# Design review of a minibinder against KipR

Target, the HTH-type transcriptional regulator KipR from Bacillus subtilis: MQNKNKTVVKSMALLNLFLHKPSLTLSELVSLTGMPKTSVHRMVSSLEEMGFLSRDASGAYSLGLVFLEFGQLVADRLDIRKIAKPVMEELCREVDEAVQLIMRDGNEAIYVEKIEGTQTVRLYTAIGRRSPLYAGACARSILSFLPREEIEAYIKQTELISIGSGTITDPEKLLQEIDASVQNGYTVSYSELENYTAAIGAPIFNHERQVAAGISIAGFEARFTEDRLPYLTEKVKDAALQISRKIGYT

Starting binder, 70 residues: MKLVLDLIIDRSVPDPVAEAREIQDEQKRGLRDRGIDDSGVTAVLDREANGDWHTRVFLVDGPGEIIINR

Computed backbone of the complex, before any changes:
């Protein structure tokens, strides 16, 4: 679309800054947007009045409670979160690693649910975080199980950028990894998004036998020892199958 | 400023700053192994209401540090 409403686009870009820094001053907003100060001031004042931003005693802005209302409405229609959560809780109890539920949104994966493990130093993944489909076992648990034609089209149109030390940046190697994942029924990654982390993922299929989501465990690489891997992969695959059956997969 | 690691240091950890320094050092080694400038690795610790430390590691322009927000 060539003709966008510039004010809407700029407003959303400003709000998106809060995805990575939850509190921002007017000065920071001016610097990060590159907009004139008077324009930013009018924009944040309007967003504050509408409830999309809130301002604390120090004058710093944060996302407002209107987003909680919208988020709950979106969450209420995501039936898979409600169905998956008990299975995710049991998986976490069994393996004591973070458990994550992801969904596809275009060419990205988005994290929609999580259960935290009990380790004293543990990975944190924000609900709403996005990653490219090719990077990490979590997102690849969706990509790997799409129809082959769709996988090949994705790889052809996507630049495979190195994100972590283990990110697969060679299209042929990525296809080989995908083929192995399909044969095994799970994905595995080491340091693909964050260094010294590991993940194991598996696809969740709907009643049409299409991948609807992915479930994964993730943690620090040192805990994903060779002797634990068969147990961990079995548990992730079992959890994925349980959820799939609950949403009609045969 | 780029987020490179997002984690929780549990409230039971007696010296969360020392833990963050170990994490910072580990991340710097990972960057050096890839030939990437490791001088800007910064860990930001934010105290949560339950006492946990939400710890974000960033790669910033400038010297790296540990920032503690109680």
């Amino acid at each position: 679309m060539q003709n966008k409403n510039k004010t809407v686009v700029k407003s959303m870009a400003l709000l998106n800054l809060f995805l990575h820094k939850p509190s921002l001053t007017l000065s920071e907003l001016v610097s990060l947007t590159g907009m004139p100060k008077t324009s930013v001031h009018r924009m944040v004042s309007s967003l504050e009045e509408m409830g999309f931003l809130s301002r604390d005693a120090s004058g710093a802005y944060s996302l407002g409670l209107v987003f909680l209302e919208f988020g709950q409405l979106v969450a209420d229609r995501l039936d898979i979160r409600k169905i998956a959560k008990p299975v995710m809780e049991e998986l976490c109890r069994e393996v004591d690693e973070a458990v994550q539920l992801i969904m596809r949104d275009g060419n990205e994966a988005i994290y929609v649910e999580k259960i935290e493990g009990t380790q004293t130093v543990r990975l944190y993944t924000a609900i709403g975080r996005r990653s490219p489909l090719y990077a990490g076992a979590c997102a690849r648990s969706i990509l790997s199980f799409l129809p082959r034609e769709e996988i090949e089209a994705y790889i052809k149109q996507t630049e495979l950028i190195s994100i972590g030390s283990g990110t697969i940046t060679d299209p042929e190697k990525l296809l080989q990894e995908i083929d192995a994942s399909v044969q095994n029924g799970y994905t595995v990654s080491y340091s693909e998004l964050e260094n010294y982390t590991a993940a194991i993922g598996a696809p969740i299929f709907n009643h049409e036998r299409q991948v609807a989501a992915g479930i994964s465990i993730a943690g620090f690489e040192a805990r994903f020892t060779e002797d634990r891997l068969p147990y961990l992969t079995e548990k992730v695959k079992d959890a994925a199958l349980q959820i799939s059956r609950k949403i009609g997969y045969t | 400023m780029k987020l490179v690691l997002d984690l929780i240091i549990d409230r039971s950890v007696p010296d969360p700053v020392a833990e963050a320094r170990e994490i910072q050092d580990e991340q710097k080694r990972g960057l050096r192994d890839r030939g990437i400038d490791d001088s800007g690795v910064t860990a930001v610790l934010d105290r949560e209401a339950n006492g946990d430390w939400h710890t974000r590691v960033f790669l910033v322009d400038g010297p790296g540090e540990i920032i503690i927000n109680r």

The binder's first strand ran alongside a KipR strand, with binder Asp6, Ile8 and Asp10 making backbone hydrogen bonds to target Tyr124, Arg122 and Thr120, respectively. Its first helix faced target Val121, Tyr196 and the loop from Ser162 to Ser165. Nothing was assayed: all structures and effects on binding were model predictions.

## The paired strand and neighbouring helix

When it came to I8Y, predicted binding got far worse. Tyrosine kept the isoleucine's backbone bond to target Arg122 and still lay against Arg122 and Tyr124, so the contacts did not explain the loss.

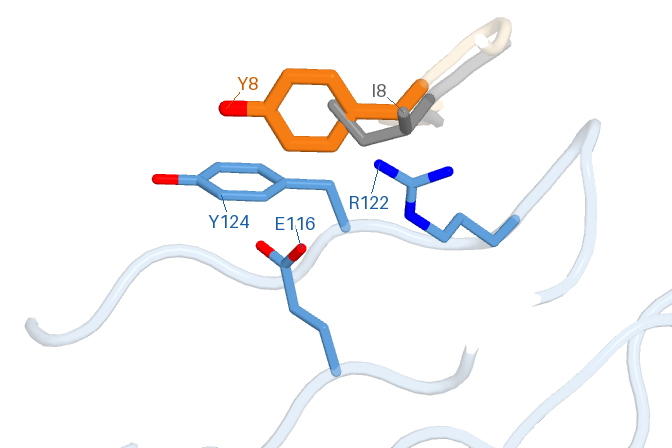
I8Y beside target Glu116, Arg122 and Tyr124, with the old side chain gray, the new one orange and target residues blue. Each close-up shows one of several predicted models, with close polar atoms joined by dashes; the text counts only contacts that most of the models share.

The L5R+D10Y+E26L change sharply decreased predicted affinity. Binder Leu5 had touched target Glu194, Asp10 had formed a salt bridge with target Arg122, and Glu26 had rested on target Tyr196. The variant could not be placed reliably, and no single substitution could be blamed.

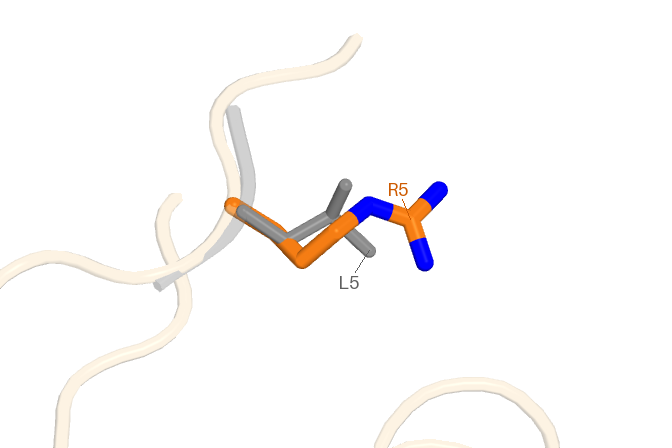
L5R, with the earlier binder laid onto the new pose.

The model suggested that D10R+E26Y greatly hindered recognition of KipR. Binder Tyr26 stayed on target Tyr196, but Arg10 put a positive charge beside target Arg122, which lost its salt bridges to both binder Asp10 and Asp52. Repulsion was a plausible cause, though it was not isolated.

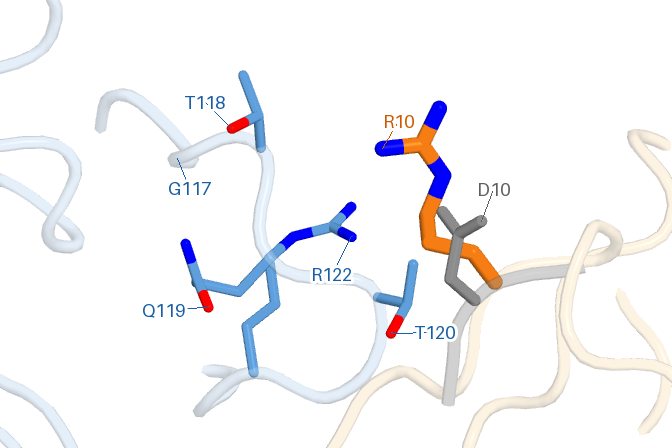
D10R beside target Gly117, Thr118, Gln119, Thr120 and Arg122.

In the modelled complex, E26M+L45M enhanced affinity and became the running best. Binder Met26 lay against target Tyr196 as glutamate had, and an uncharged, flexible chain may have suited the aromatic ring better. Binder position 45 made no lasting target contact in either form, but an indirect contribution remained possible.

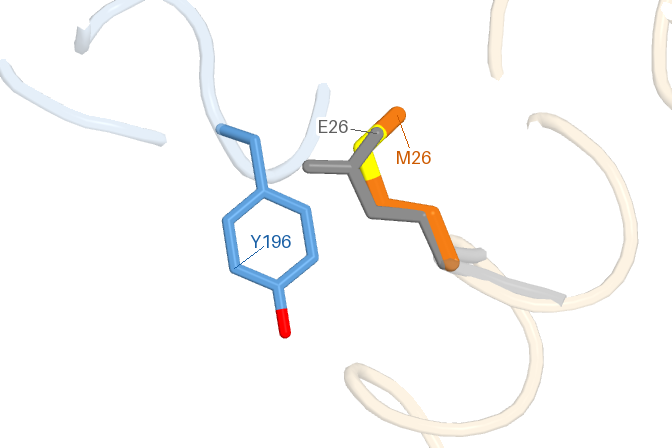
E26M beside target Tyr196.

Compared with the running best, D6I produced far looser predicted binding. Binder Asp6 had lain against target Tyr124 and paired with its backbone, whereas the variant had no dependable docked position. Isoleucine can form the same backbone bond, which suggested that the branched, nonpolar side chain or the lost charge was responsible.

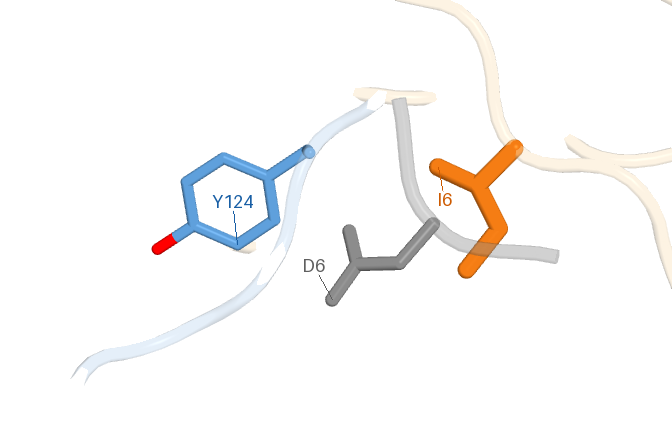
D6I beside target Tyr124.

## The Ser162 loop and the strand–helix face

With R34M, predicted binding got far better, and the substitution was carried forward. Binder Arg34 had hydrogen-bonded to target Ser162 while resting on Gly164 and Ser165. Methionine gave up the bond and kept the packing, perhaps covering these small residues without the cost of partly burying a charge.

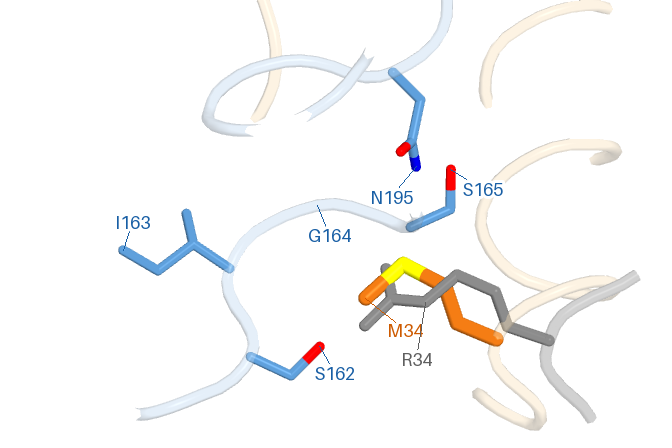
R34M beside target Ser162 to Ser165 and Asn195.

The L7F change left predicted affinity about the same and was not kept. Binder Leu7 had only grazed target Val121 to Tyr124 and Phe220, while phenylalanine settled against Val121. Neither that contact nor new ones from binder Val44 and Asp46 to target Lys21 brought a clear benefit.

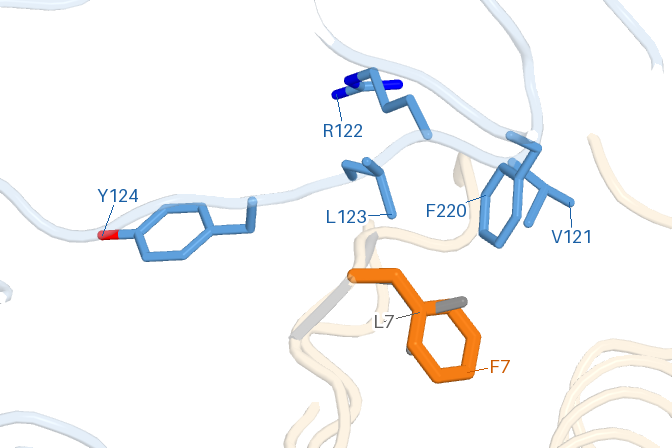
L7F beside target Val121 to Tyr124 and Phe220, with the earlier binder laid onto the new pose.

The model indicated that D10Q+M26W+M34L strongly hindered recognition. Binder Trp26 and Leu34 retained the methionines' packing partners, and Gln10 kept the backbone bond to target Thr120. However, target Arg122 again lost both salt bridges, and binder Gln27 lost a hydrogen bond to the backbone of target Asn195. Either loss could have contributed.

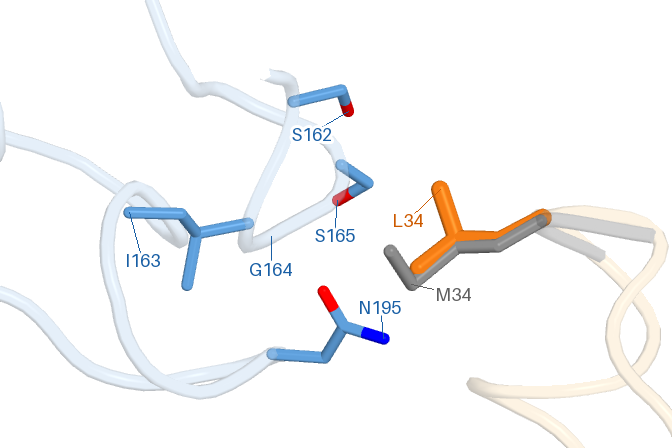
M34L beside target Ser162 to Ser165 and Asn195, with the earlier binder laid onto the new pose.

L7F+R29D was roughly affinity-neutral in the computed complex and was set aside. Binder Phe7 now reached target Phe220 as well as Val121. Binder position 29 only skimmed target Tyr196 with either charge, consistent with a peripheral role.

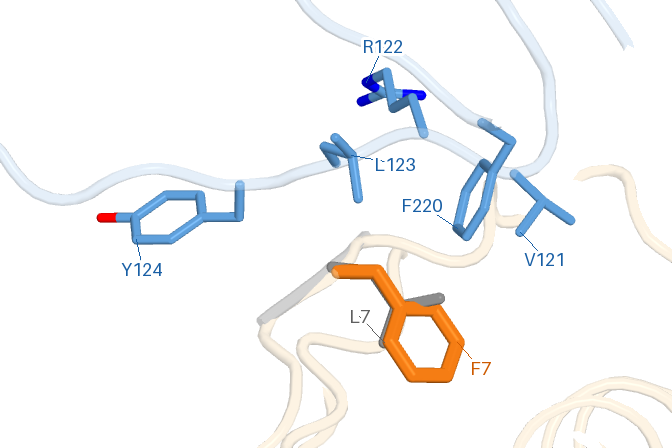
L7F beside target Val121 to Tyr124 and Phe220.

Against the running best, L7F+M34R gave much looser predicted binding. Binder Phe7 again met target Val121 and Phe220, while Arg34 regained its bond to target Ser162 but lacked methionine's contact with Gly164. Since L7F alone had been neutral, the return to arginine was the likely cause.

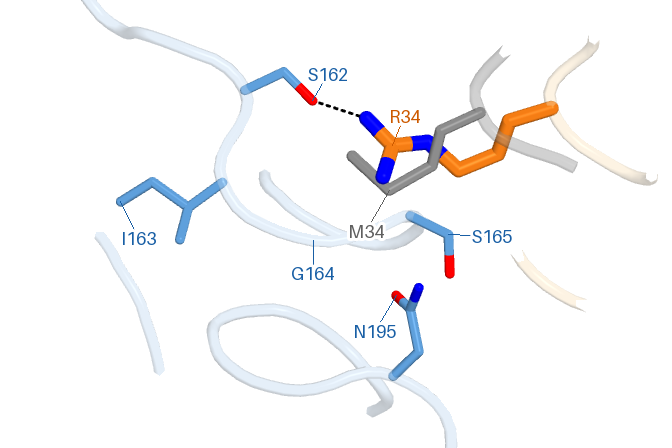
M34R beside target Ser162 to Ser165 and Asn195.

As for R29E, predicted binding stayed about where it was, and arginine was retained. Both side chains merely brushed target Tyr196, again suggesting that charge mattered little here.

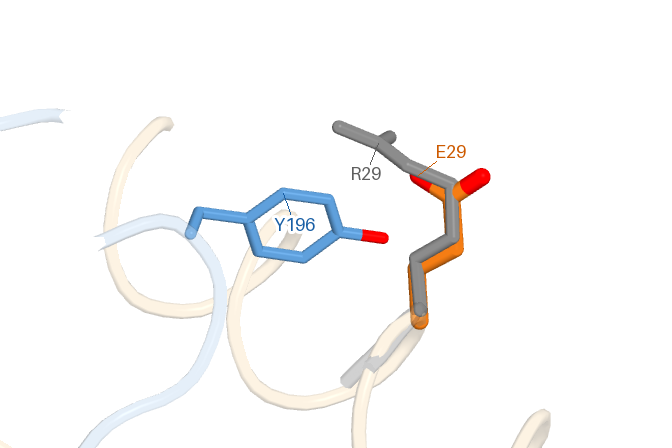
R29E beside target Tyr196.

## The binder's sheet and the edges of the site

The K2R+K28R+D52N change slightly increased predicted affinity and became the running best. Where binder Lys2 had hardly reached target Ile163, arginine hydrogen-bonded to its backbone. Binder position 28 had no stable target contact, and Asn52 gave up the salt bridge to target Arg122. The new bond may have helped, but it was not tested separately.

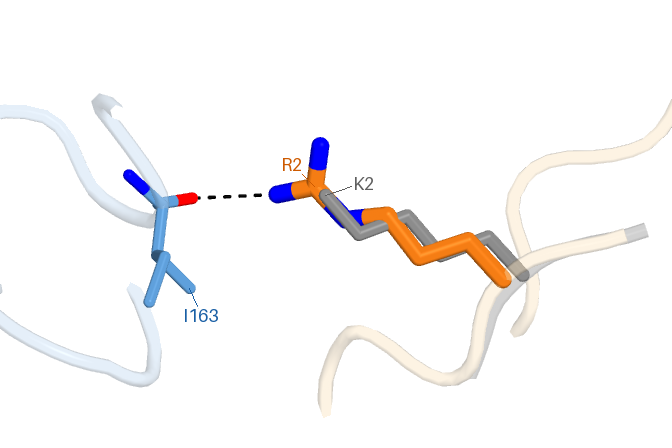
K2R beside target Ile163.

According to the model, L5K+L31T severely hindered recognition. Binder Lys5 largely lost leucine's packing against target Glu194, and Thr31 lost a glancing contact with target Asn195. The bond from binder Arg2 to target Ile163 and the contact from binder Met26 to target Tyr196 also disappeared. Despite new contacts at binder positions 6 and 7, replacing two nonpolar residues may have unsettled this side of the interface.

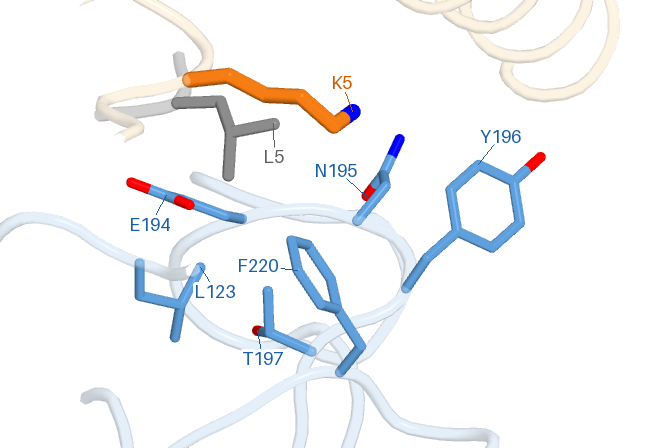
L5K beside target Leu123, Glu194 to Thr197 and Phe220.

I9T+E19F+M34H was a strongly affinity-reducing change in the model. Binder Ile9 had grazed target Thr120, Glu19 had met target Val121, and Met34 had covered target Gly164 and Ser165. No trustworthy complex emerged, so the three effects could not be separated.

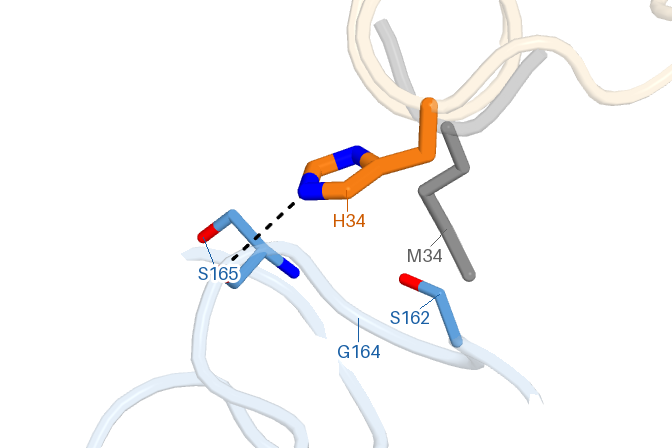
M34H beside target Ser162, Gly164 and Ser165, with the earlier binder laid onto the new pose.

Relative to the running best, L7W+M34S+H54L produced far looser predicted binding. Binder Trp7 reached target Arg122, Leu123, Glu194, Thr197 and Phe220, and Leu54 remained on target Tyr124. But the short Ser34 surrendered most of the loop packing, while binder Arg2 left target Ile163 and approached the like charge of target Arg129. These changes may have outweighed anything the tryptophan offered.

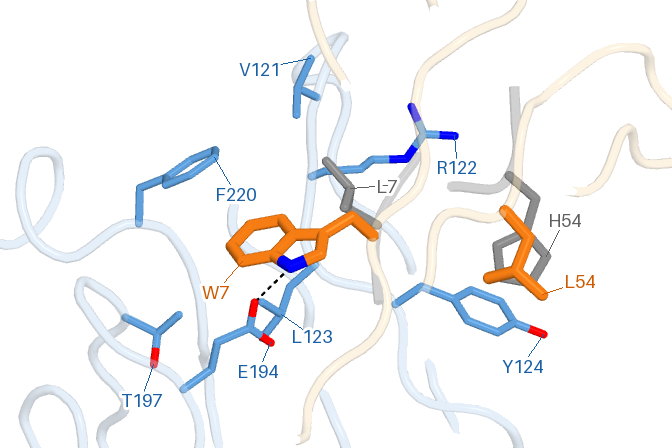
L7W and H54L beside target Val121 to Tyr124, Glu194, Thr197 and Phe220.

## Side chains along Thr120 to Tyr124

With E19V, predicted binding stayed essentially level, and glutamate was kept. Valine rested on target Val121 just as glutamate had, suggesting that this helix contact did not need a charge. Binder Val13 lost its contact with target Thr120 without evident cost.

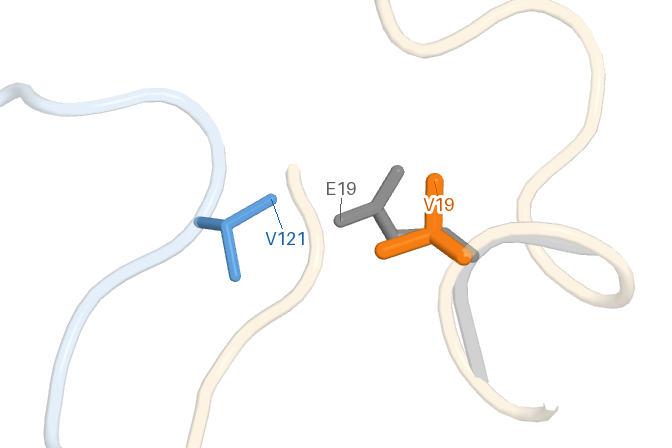
E19V beside target Val121.

The D10T+M26I change greatly decreased predicted affinity. Binder Thr10 hydrogen-bonded to target Thr120 but could not replace the salt bridge to Arg122, while Ile26 still met target Tyr196. Packing also shifted: binder Leu7 and Ile9 gained contacts, but Ile8 came off target Arg122 and Glu19 off target Val121. The missing carboxylate was a likely contributor, though M26I could not be excluded.

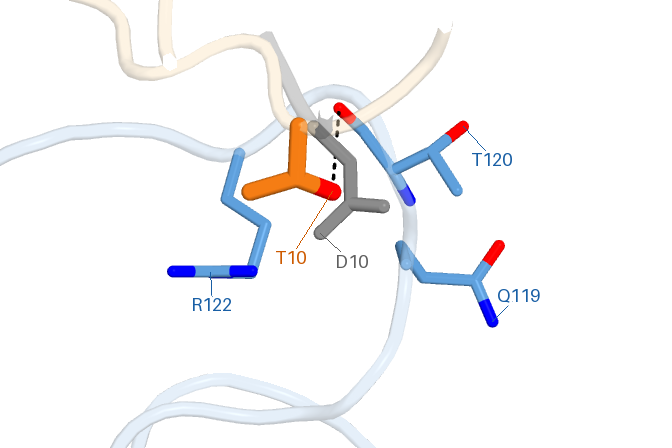
D10T beside target Gln119, Thr120 and Arg122.

The model suggested that H54Q hindered recognition. On the binder's third strand, glutamine still touched target Tyr124, and binder Met26 gained contact with target Phe220, so the contacts offered no clear explanation. Histidine's flat ring may have fitted the tyrosine better.

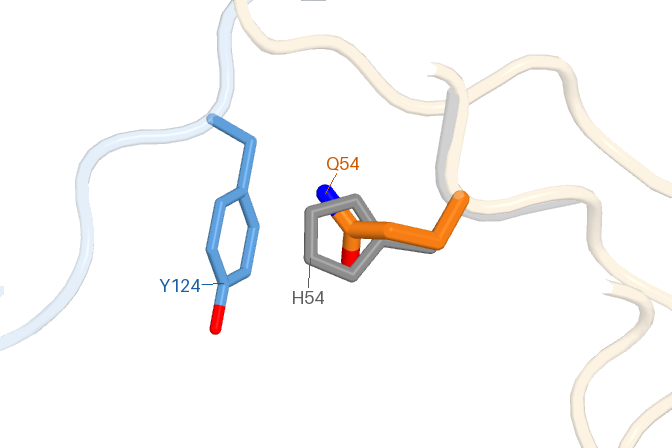
H54Q beside target Tyr124.

## The interface as a whole

The best design carried K2R+E26M+K28R+R34M+L45M+D52N. It had a confidently modelled interface and was predicted to bind far better than the start.

Its sequence: MRLVLDLIIDRSVPDPVAEAREIQDMQRRGLRDMGIDDSGVTAVMDREANGNWHTRVFLVDGPGEIIINR

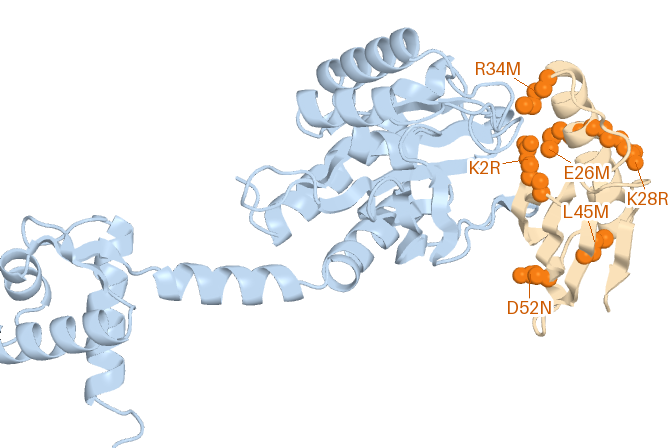
The final complex, with KipR pale blue, the binder pale orange and side chains that differ from the start as orange spheres.

The predictions favored backbone pairing of binder Asp6, Ile8 and Asp10 with target Tyr124, Arg122 and Thr120. Side chains mattered there too, since isoleucine at 6 and tyrosine at 8 were each very costly. An acid at binder position 10 appeared to suit target Arg122, although every replacement came with other substitutions. The second acid, at 52, could be spared.

On the binder's helix, the clearest preference was for methionine over arginine at 34, against target Gly164 and Ser165. Leucine, histidine and serine there appeared only in combinations that fared poorly. On the sheet, His54 was preferred to glutamine beside target Tyr124. Support was less direct for binder Met26 on target Tyr196, Arg2 at the backbone of target Ile163, and leucine rather than a positive charge at position 5. Binder positions 19 and 29 tolerated the single substitutions tried, and extra bulk at 7 added contacts without a predicted gain in affinity.